The site on this Roadblock/LAMTOR2 domain-containing protein from Comamonadaceae poses a mixed chemical problem. Greasy valine, leucine and isoleucine side chains lie beside a small serine-glycine turn, with glutamates and an arginine close by. A binder has to cover nonpolar surface while accommodating those charges.

Target sequence: MGVSSLAVGDIHALAAFDGIQGCSLVVSESGLVIQAAGEFPDVEYLSEAAVEFWRVYTRQHEYFEALGKLNLIMMAFQKGWLAVTWCASDPTLLLVAVARSQSVDWPGWLRRARMSAPPERPEATN

Starting design, an 85-residue minibinder: DKFLLIKLEPKKDSVKAHIRHKDGNKVKDLDVEIEDVELVKRHVRRVLSSSRKLGVKEKDGRVSYLVEYKGRIYLIILNGFDINQ

Folding the sequences together gives this model.
Amino acid sequence: MGVSSLAVGDIHALAAFDGIQGCSLVVSESGLVIQAAGEFPDVEYLSEAAVEFWRVYTRQHEYFEALGKLNLIMMAFQKGWLAVTWCASDPTLLLVAVARSQSVDWPGWLRRARMSAPPERPEATN
Amino acid sequence: DKFLLIKLEPKKDSVKAHIRHKDGNKVKDLDVEIEDVELVKRHVRRVLSSSRKLGVKEKDGRVSYLVEYKGRIYLIILNGFDINQ
Repeated sequence: MGVSSLAVGDIHALAAFDGIQGCSLVVSESGLVIQAAGEFPDVEYLSEAAVEFWRVYTRQHEYFEALGKLNLIMMAFQKGWLAVTWCASDPTLLLVAVARSQSVDWPGWLRRARMSAPPERPEATN
Repeated sequence: DKFLLIKLEPKKDSVKAHIRHKDGNKVKDLDVEIEDVELVKRHVRRVLSSSRKLGVKEKDGRVSYLVEYKGRIYLIILNGFDINQ
């Protein structure tokens, strides 16, 4: 079973986007990773650090009030990309994605990340 | 000043985590059941191996670690949860 009552998109579907190496669902305050998917080794180590950037924003949010609330942190590294965004179902959770490719469909990824949990009953397609 | 509690208890095919964050008068609690047990074990082992130990207590299958990790104080309680298996 997935995360208990938390309504978040399927972490495996988020990790399946072309170019994504890994995704994780992280408790923002503690850095504890409660779900992870993909092939990125030790993704929990990177994810813990990644959410610290969001925590820095939270501590300093007053400086940025004219821009509204933070929606996305995107960081480009020499060998990859790191994305951190809010979880629609729970303000205590953050989603992290790690990609090796610049060609990731980030708008599509974000749309999927913001969706409700997948329906518990699959739609009949027959 | 900030205090983080992470309490981990084994379940049949998962681990139950209680996470408490206290910042002055603000207290937030999260209770979550995590099915990827190895993920949690790896994470906790990394935190403990990279932290400054302020205290360790063990009694009746419960091990409590009081550590400083990346400038924050954590109380990590392993209540019957073996991270070294």

None of these binders has been made or assayed, so every structure and binding effect is a prediction. Edits always refer to the binder, and each candidate is built on the running best and compared with it.

## Candidate 1

Do Ile6Val, Leu30Phe and Lys70Ile favour or disfavour binding? They are predicted to disfavour it. In the starting design, Ile6 rests on target Ser30 and Leu30 on target Val27, while Lys70 only grazes target Glu48. Resizing the nonpolar side chains may spoil their fit, but no reliable bound structure emerges to show it.

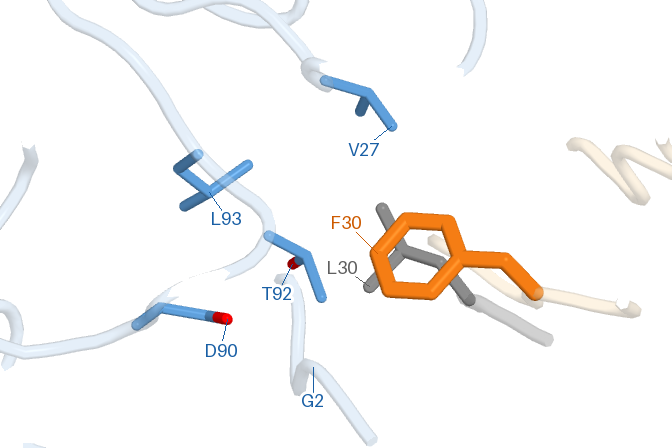
Leu30Phe near target Val27, Thr92 and Leu93, with the old side chain gray, the new one orange and target residues blue. Only one of the repeated predictions is pictured each time, with dashes for its possible hydrogen bonds; the text counts only contacts that most of the models share.

## Candidate 2

Would Glu33Lys, Ile34Phe and Arg72Ser make the binder worse or better? Worse, by prediction. Binder Ile34 lies against the target's own Ile34, and loop residue Arg72's neighbourhood includes target Glu29, whose backbone it hydrogen-bonds. Serine probably cannot reach as far. With the new pose uncertain, blame cannot be assigned.

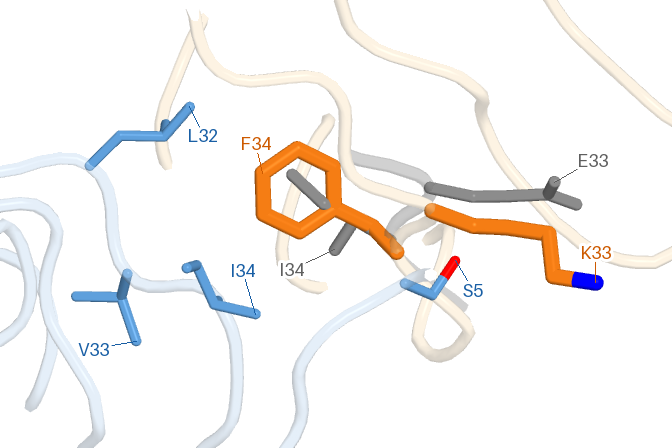
Ile34Phe and Glu33Lys beside target Leu32, Val33 and Ile34.

## Candidate 3

What do Pro10Met and Tyr74Phe do to affinity? They raise predicted affinity, and this becomes the running best. Position 10 makes no lasting target contact either way. On strand 6, Tyr74 only brushes target Ser30, whereas Phe74 settles against it, although binder His21 loses its hydrogen bond to target Glu29. Removing the hydroxyl may allow a closer fit, but methionine could help indirectly.

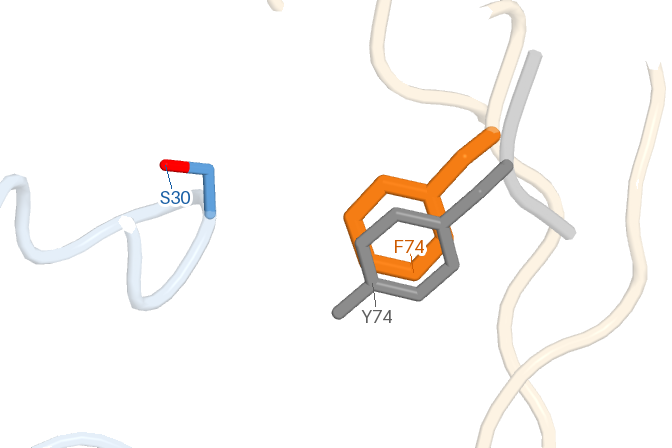
Tyr74Phe next to target Ser30.

## Candidate 4

Lys28Pro with Tyr69Glu: keep, cut or indifferent? Cut; predicted binding worsens greatly, with no dependable pose. Tyr69 hydrogen-bonds to target Glu48, which a glutamate would likely repel. Lys28 has no steady target contact, but proline could disrupt its strand.

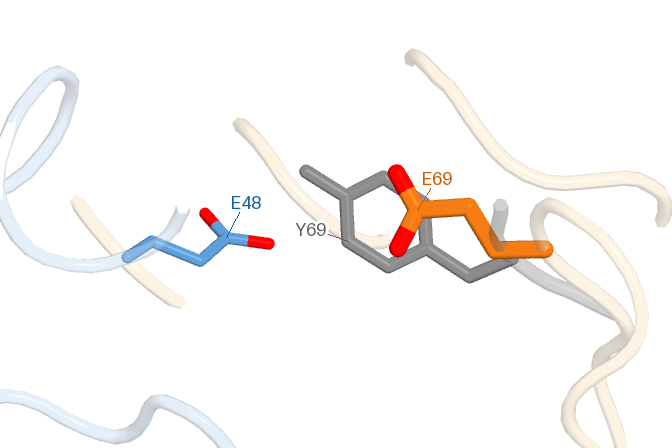
Tyr69Glu near target Glu48, with the variant laid onto the earlier pose.

## Candidate 5

With Leu4Phe, Glu33Tyr and Arg46Ala, is the binder stronger or weaker? It is predicted to be much weaker. Leu4 covers target Glu29 and Ser30, while Arg46, on helix 1, lies against target Tyr45 and forms a salt bridge with target Glu48. Alanine can fill neither of arginine's roles, a plausible cost, though the new arrangement is unresolved.

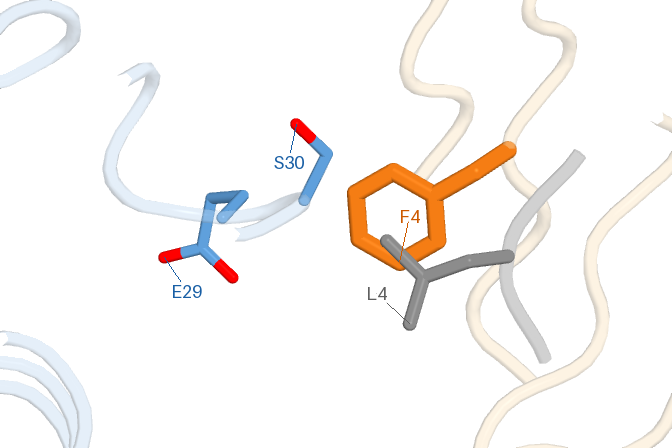
Leu4Phe beside target Glu29 and Ser30.

## Candidate 6

If Leu8Met, Arg42Asp and Arg72Lys go in, does binding go down? Yes, predicted binding drops sharply, and no trustworthy pose remains. Arg42 pairs with target Glu44, so aspartate probably turns attraction into repulsion. Lysine keeps Arg72's charge but may miss its hydrogen bond to the target backbone.

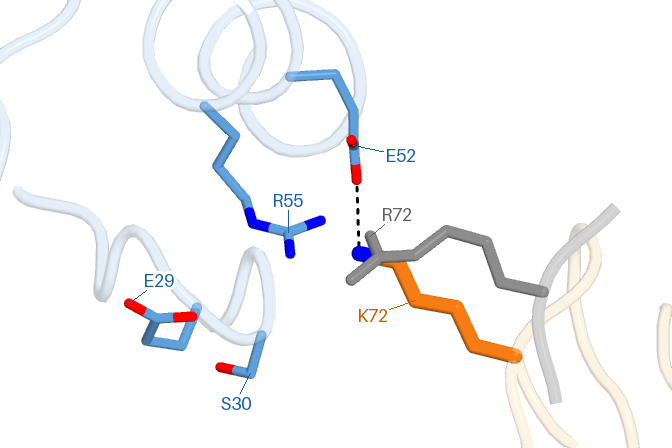
Arg72Lys among target Glu29, Ser30, Glu52 and Arg55.

## Candidate 7

Do Ile19Leu and Leu30Asn favour or disfavour binding? The prediction is that they disfavour it. Leu19 keeps target Val27 but gives up target Leu32. Asn30 leaves target Val27 and merely skims target Val3 and Thr92, and binder Leu39 loses target Val33. The nonpolar patch seems less well covered.

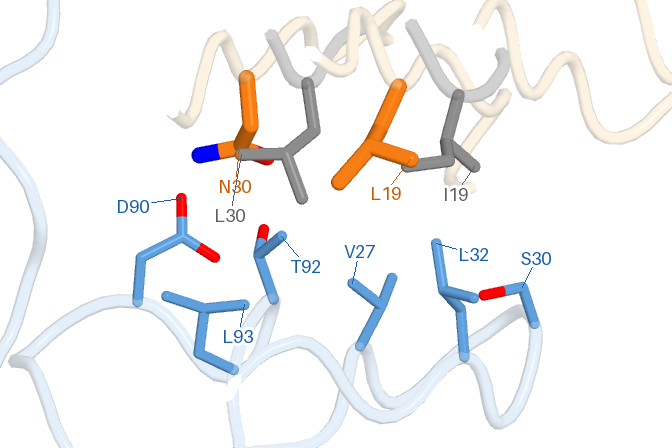
Leu30Asn and Ile19Leu around target Val27, Leu32 and Thr92.

## Candidate 8

Would Arg46Ala and Arg72His make the binder worse or better? Much worse, as modelled, and without a credible pose. Alanine cannot bridge to target Glu48, and the shorter histidine may not reach target Glu29's backbone. Either loss could matter.

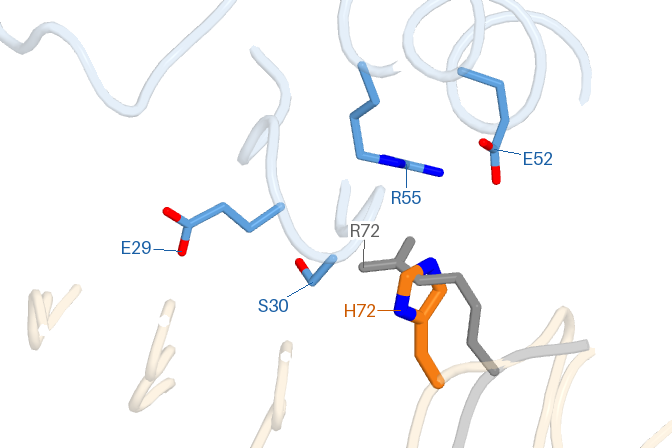
Arg72His near target Glu29 and Arg55, with the variant laid onto the earlier pose.

## Candidate 9

What do His21Phe, His43Phe and Phe74Trp do to affinity? They raise predicted affinity greatly, giving a new running best. Phe21, on strand 2, keeps target Glu29 and adds target Thr92. On helix 1, His43's hydrogen bonds to target Glu48 and the Val33 backbone disappear, and Phe43 lies across target Ser30, Gly31 and Leu32. Trp74 stays on target Ser30, and binder Ile34 gains target Leu32.

Broad rings suit a turn whose small residues leave the backbone accessible. Burying it plausibly outweighs the lost hydrogen bonds, though the edits share the credit.

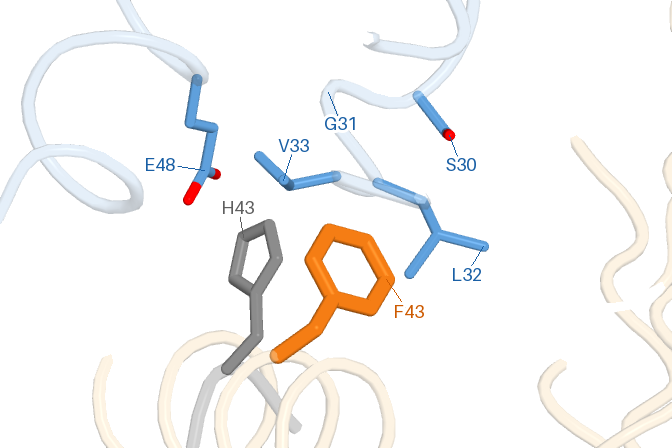
His43Phe beside target Ser30, Gly31, Leu32, Val33 and Glu48.

## Candidate 10

Leu4Tyr, Leu39Gln and Arg72Leu: keep, cut or indifferent? Cut; computed binding is far worse. Tyr4 hydrogen-bonds to target Ser30 and Gln39 to target Val33's backbone, but Leu39's packing on target Ile34 and Gln35 goes. So do Arg72's hydrogen bond and salt bridge to target Glu29. The binder shifts, and its Tyr69 and Lys70 lose their bonds to target Glu48. The new hydrogen bonds apparently cannot compensate.

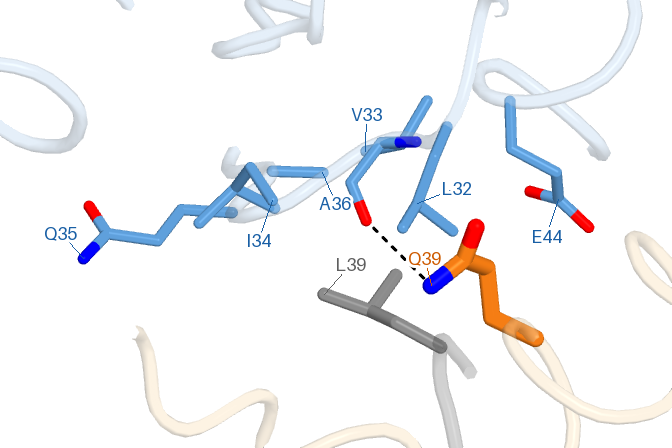
Leu39Gln beside target Val33, Ile34, Gln35 and Glu44.

## Candidate 11

With Asp31Ser and Lys70Asp, is the binder stronger or weaker? Much weaker, the prediction says. Position 31 barely meets the target in either form. In its loop, Lys70 pairs with target Glu48; Asp70 instead pairs with target Arg55 but sits near target Glu52. That like charge may make the trade a poor one.

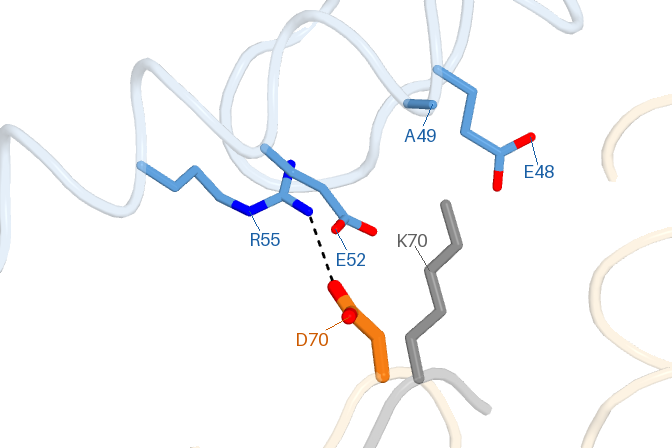
Lys70Asp among target Glu48, Glu52 and Arg55.

## Candidate 12

If Ala17Val, Ile19Asn and Phe21Leu go in, does binding go down? Yes, modelled binding falls steeply. Val17, like alanine, only grazes target Leu32. Polar Asn19 loses Ile19's close fit on target Val27, and Leu21 no longer reaches target Thr92. Strand 2 probably buries too little surface.

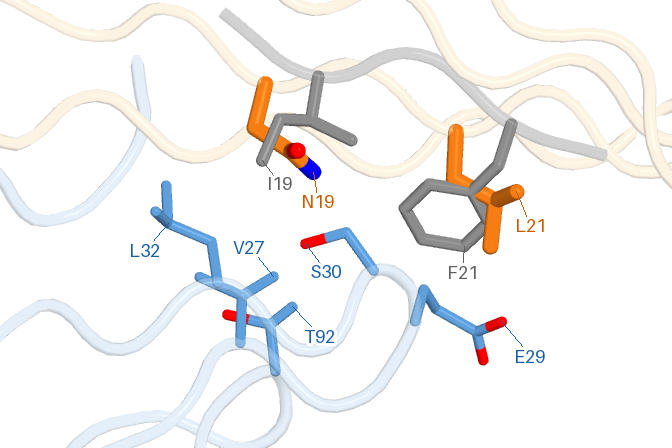
Ile19Asn and Phe21Leu near target Val27, Glu29 and Thr92.

## Candidate 13

Do Leu30Phe and Lys70Glu favour or disfavour binding? They strongly disfavour it in the prediction. Phe30 keeps target Val27 and adds target Thr92 and Leu93, but the binder shifts. Glu70 exchanges target Glu48 for Arg55 and comes near target Glu52. The extra packing may be offset by the charge reversal, or may itself displace the binder.

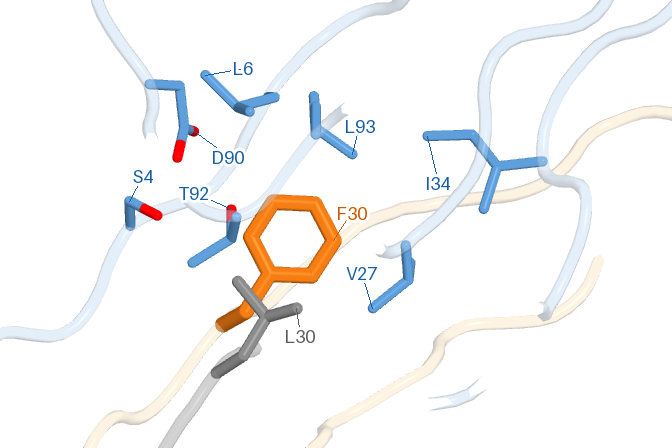
Leu30Phe against target Val27, Thr92 and Leu93.

## Candidate 14

Would Ala17Val, Asp31Asn and Leu39Thr make the binder worse or better? The modelled answer is worse. Val17 now rests on target Leu32, binder Lys70 gains a salt bridge to target Glu52, and Asn31 makes no steady contact. Thr39 hydrogen-bonds to target Glu44 but abandons leucine's packing along target Val33, Ile34 and Gln35, the likeliest cost.

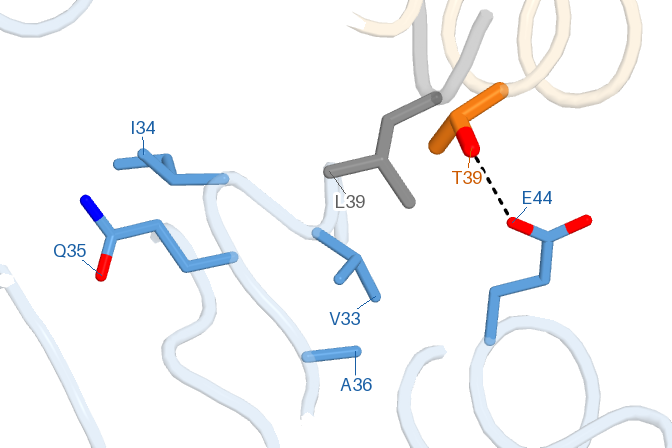
Leu39Thr beside target Val33, Ile34, Gln35 and Glu44.

## Candidate 15

What do Leu4Phe, Phe21His and Arg72Leu do to affinity? They greatly reduce predicted affinity. Phe4 keeps leucine's partners, but His21 loses target Thr92, Leu72 lets go of target Glu29, and binder Phe43 leaves target Ser30. The hold on the turn appears to loosen from several sides.

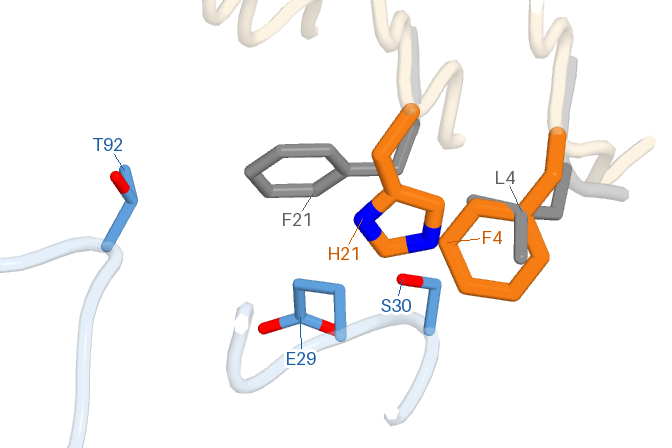
Leu4Phe and Phe21His around target Glu29, Ser30 and Thr92.

## Candidate 16

Leu4Val with Lys70Glu: keep, cut or indifferent? Cut; expected binding is much poorer. The shorter Val4 loses target Glu29 and Ser30. Glu70 pairs with target Arg55 but faces both Glu48 and Glu52 on the target, again suggesting that an acid suits this loop poorly.

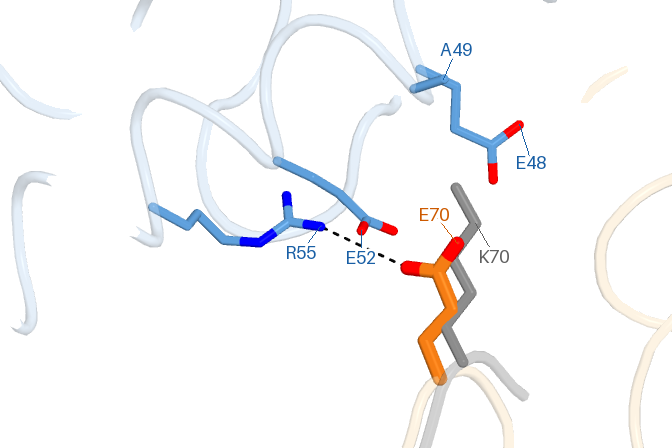
Lys70Glu among target Glu48, Glu52 and Arg55.

## Candidate 17

With Asp31Asn and Phe43Ile, is the binder stronger or weaker? Far weaker, by computation. Position 31 remains marginal. Ile43 keeps target Leu32 but swaps target Ser30 and Gly31 for Val33 and Glu44, and binder Leu4 and Arg72 lose their packing and salt bridge, respectively, with target Glu29. Being nonpolar seems insufficient at position 43; shape probably matters too.

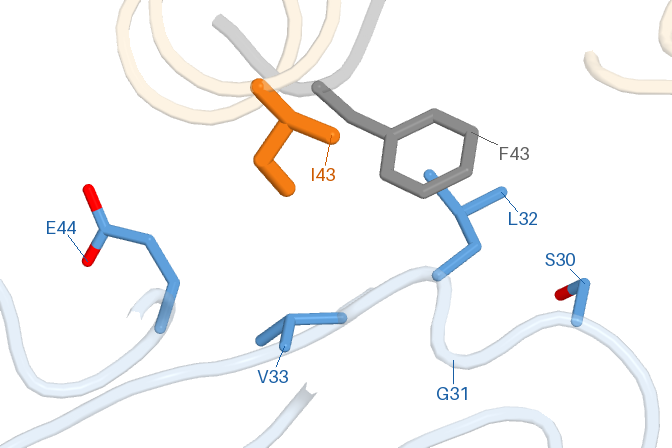
Phe43Ile beside target Ser30, Gly31, Leu32, Val33 and Glu44.

## Candidate 18

If Phe43Ile and Arg46Lys go in, does binding go down? Yes, predicted binding drops heavily, leaving the pose undetermined. The ring covering the target's turn is gone, and lysine, though positive, may not reproduce arginine's fit with target Tyr45 and Glu48.

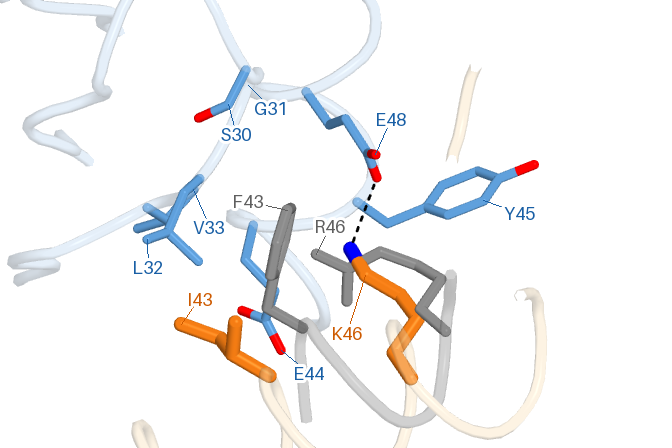
Phe43Ile and Arg46Lys near target Gly31, Leu32, Tyr45 and Glu48.

## Candidate 19

Do Ile34Glu, Arg42Thr and Arg72Ala favour or disfavour binding? They are predicted to disfavour it strongly. Packing on target Leu32 and Ile34 disappears, along with the salt bridges to target Glu44 and Glu29. None of the new residues holds a steady contact, and the binder adopts a different pose, probably for want of these anchors.

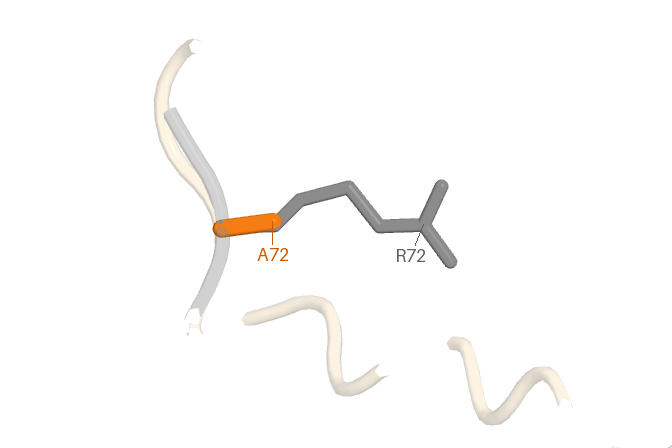
Arg72Ala, with the old binder laid onto the new pose and no target residue near enough to draw.

## What the target wants

The overall best is candidate 9, which carries Pro10Met, His21Phe, His43Phe and Tyr74Trp. It is predicted to bind far better than the start, with a confidently modelled interface.

Final design: DKFLLIKLEMKKDSVKAHIRFKDGNKVKDLDVEIEDVELVKRFVRRVLSSSRKLGVKEKDGRVSYLVEYKGRIWLIILNGFDINQ

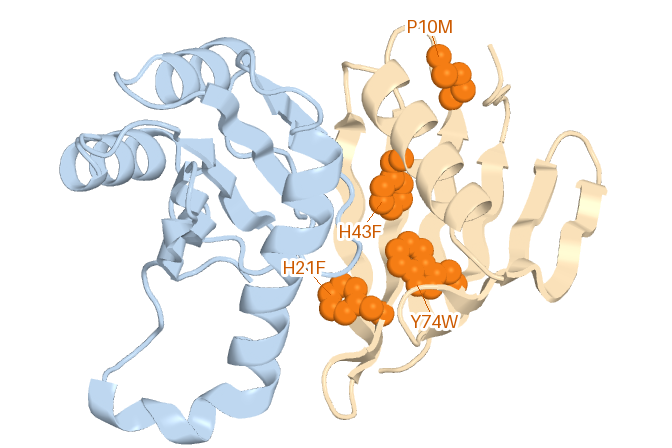
The final complex, with the target pale blue, the binder pale orange and side chains that differ from the start as orange spheres.

Because edits came in groups, preferences at single positions are inferences. The predictions favour aromatic rings around the target's Glu29 to Leu32 turn, supplied by binder Phe21, Phe43 and Trp74, with Leu4 alongside. They favour aliphatic side chains on the neighbouring nonpolar surface: binder Ile19 and Leu30 on target Val27, binder Val32 and Ile34 on target Ile34, and binder Leu39 along target Val33 to Gln35.

For the target's glutamates, they favour positive charges and hydrogen-bond donors: binder Arg42 for Glu44, Arg72 for Glu29, and Arg46, Tyr69 and Lys70 for Glu48. They argue against acids at binder positions 42, 69 and 70, polar replacements at 19, 30, 34 and 39, and trading the rings or interface arginines for smaller side chains, even when a new hydrogen bond or salt bridge comes in exchange.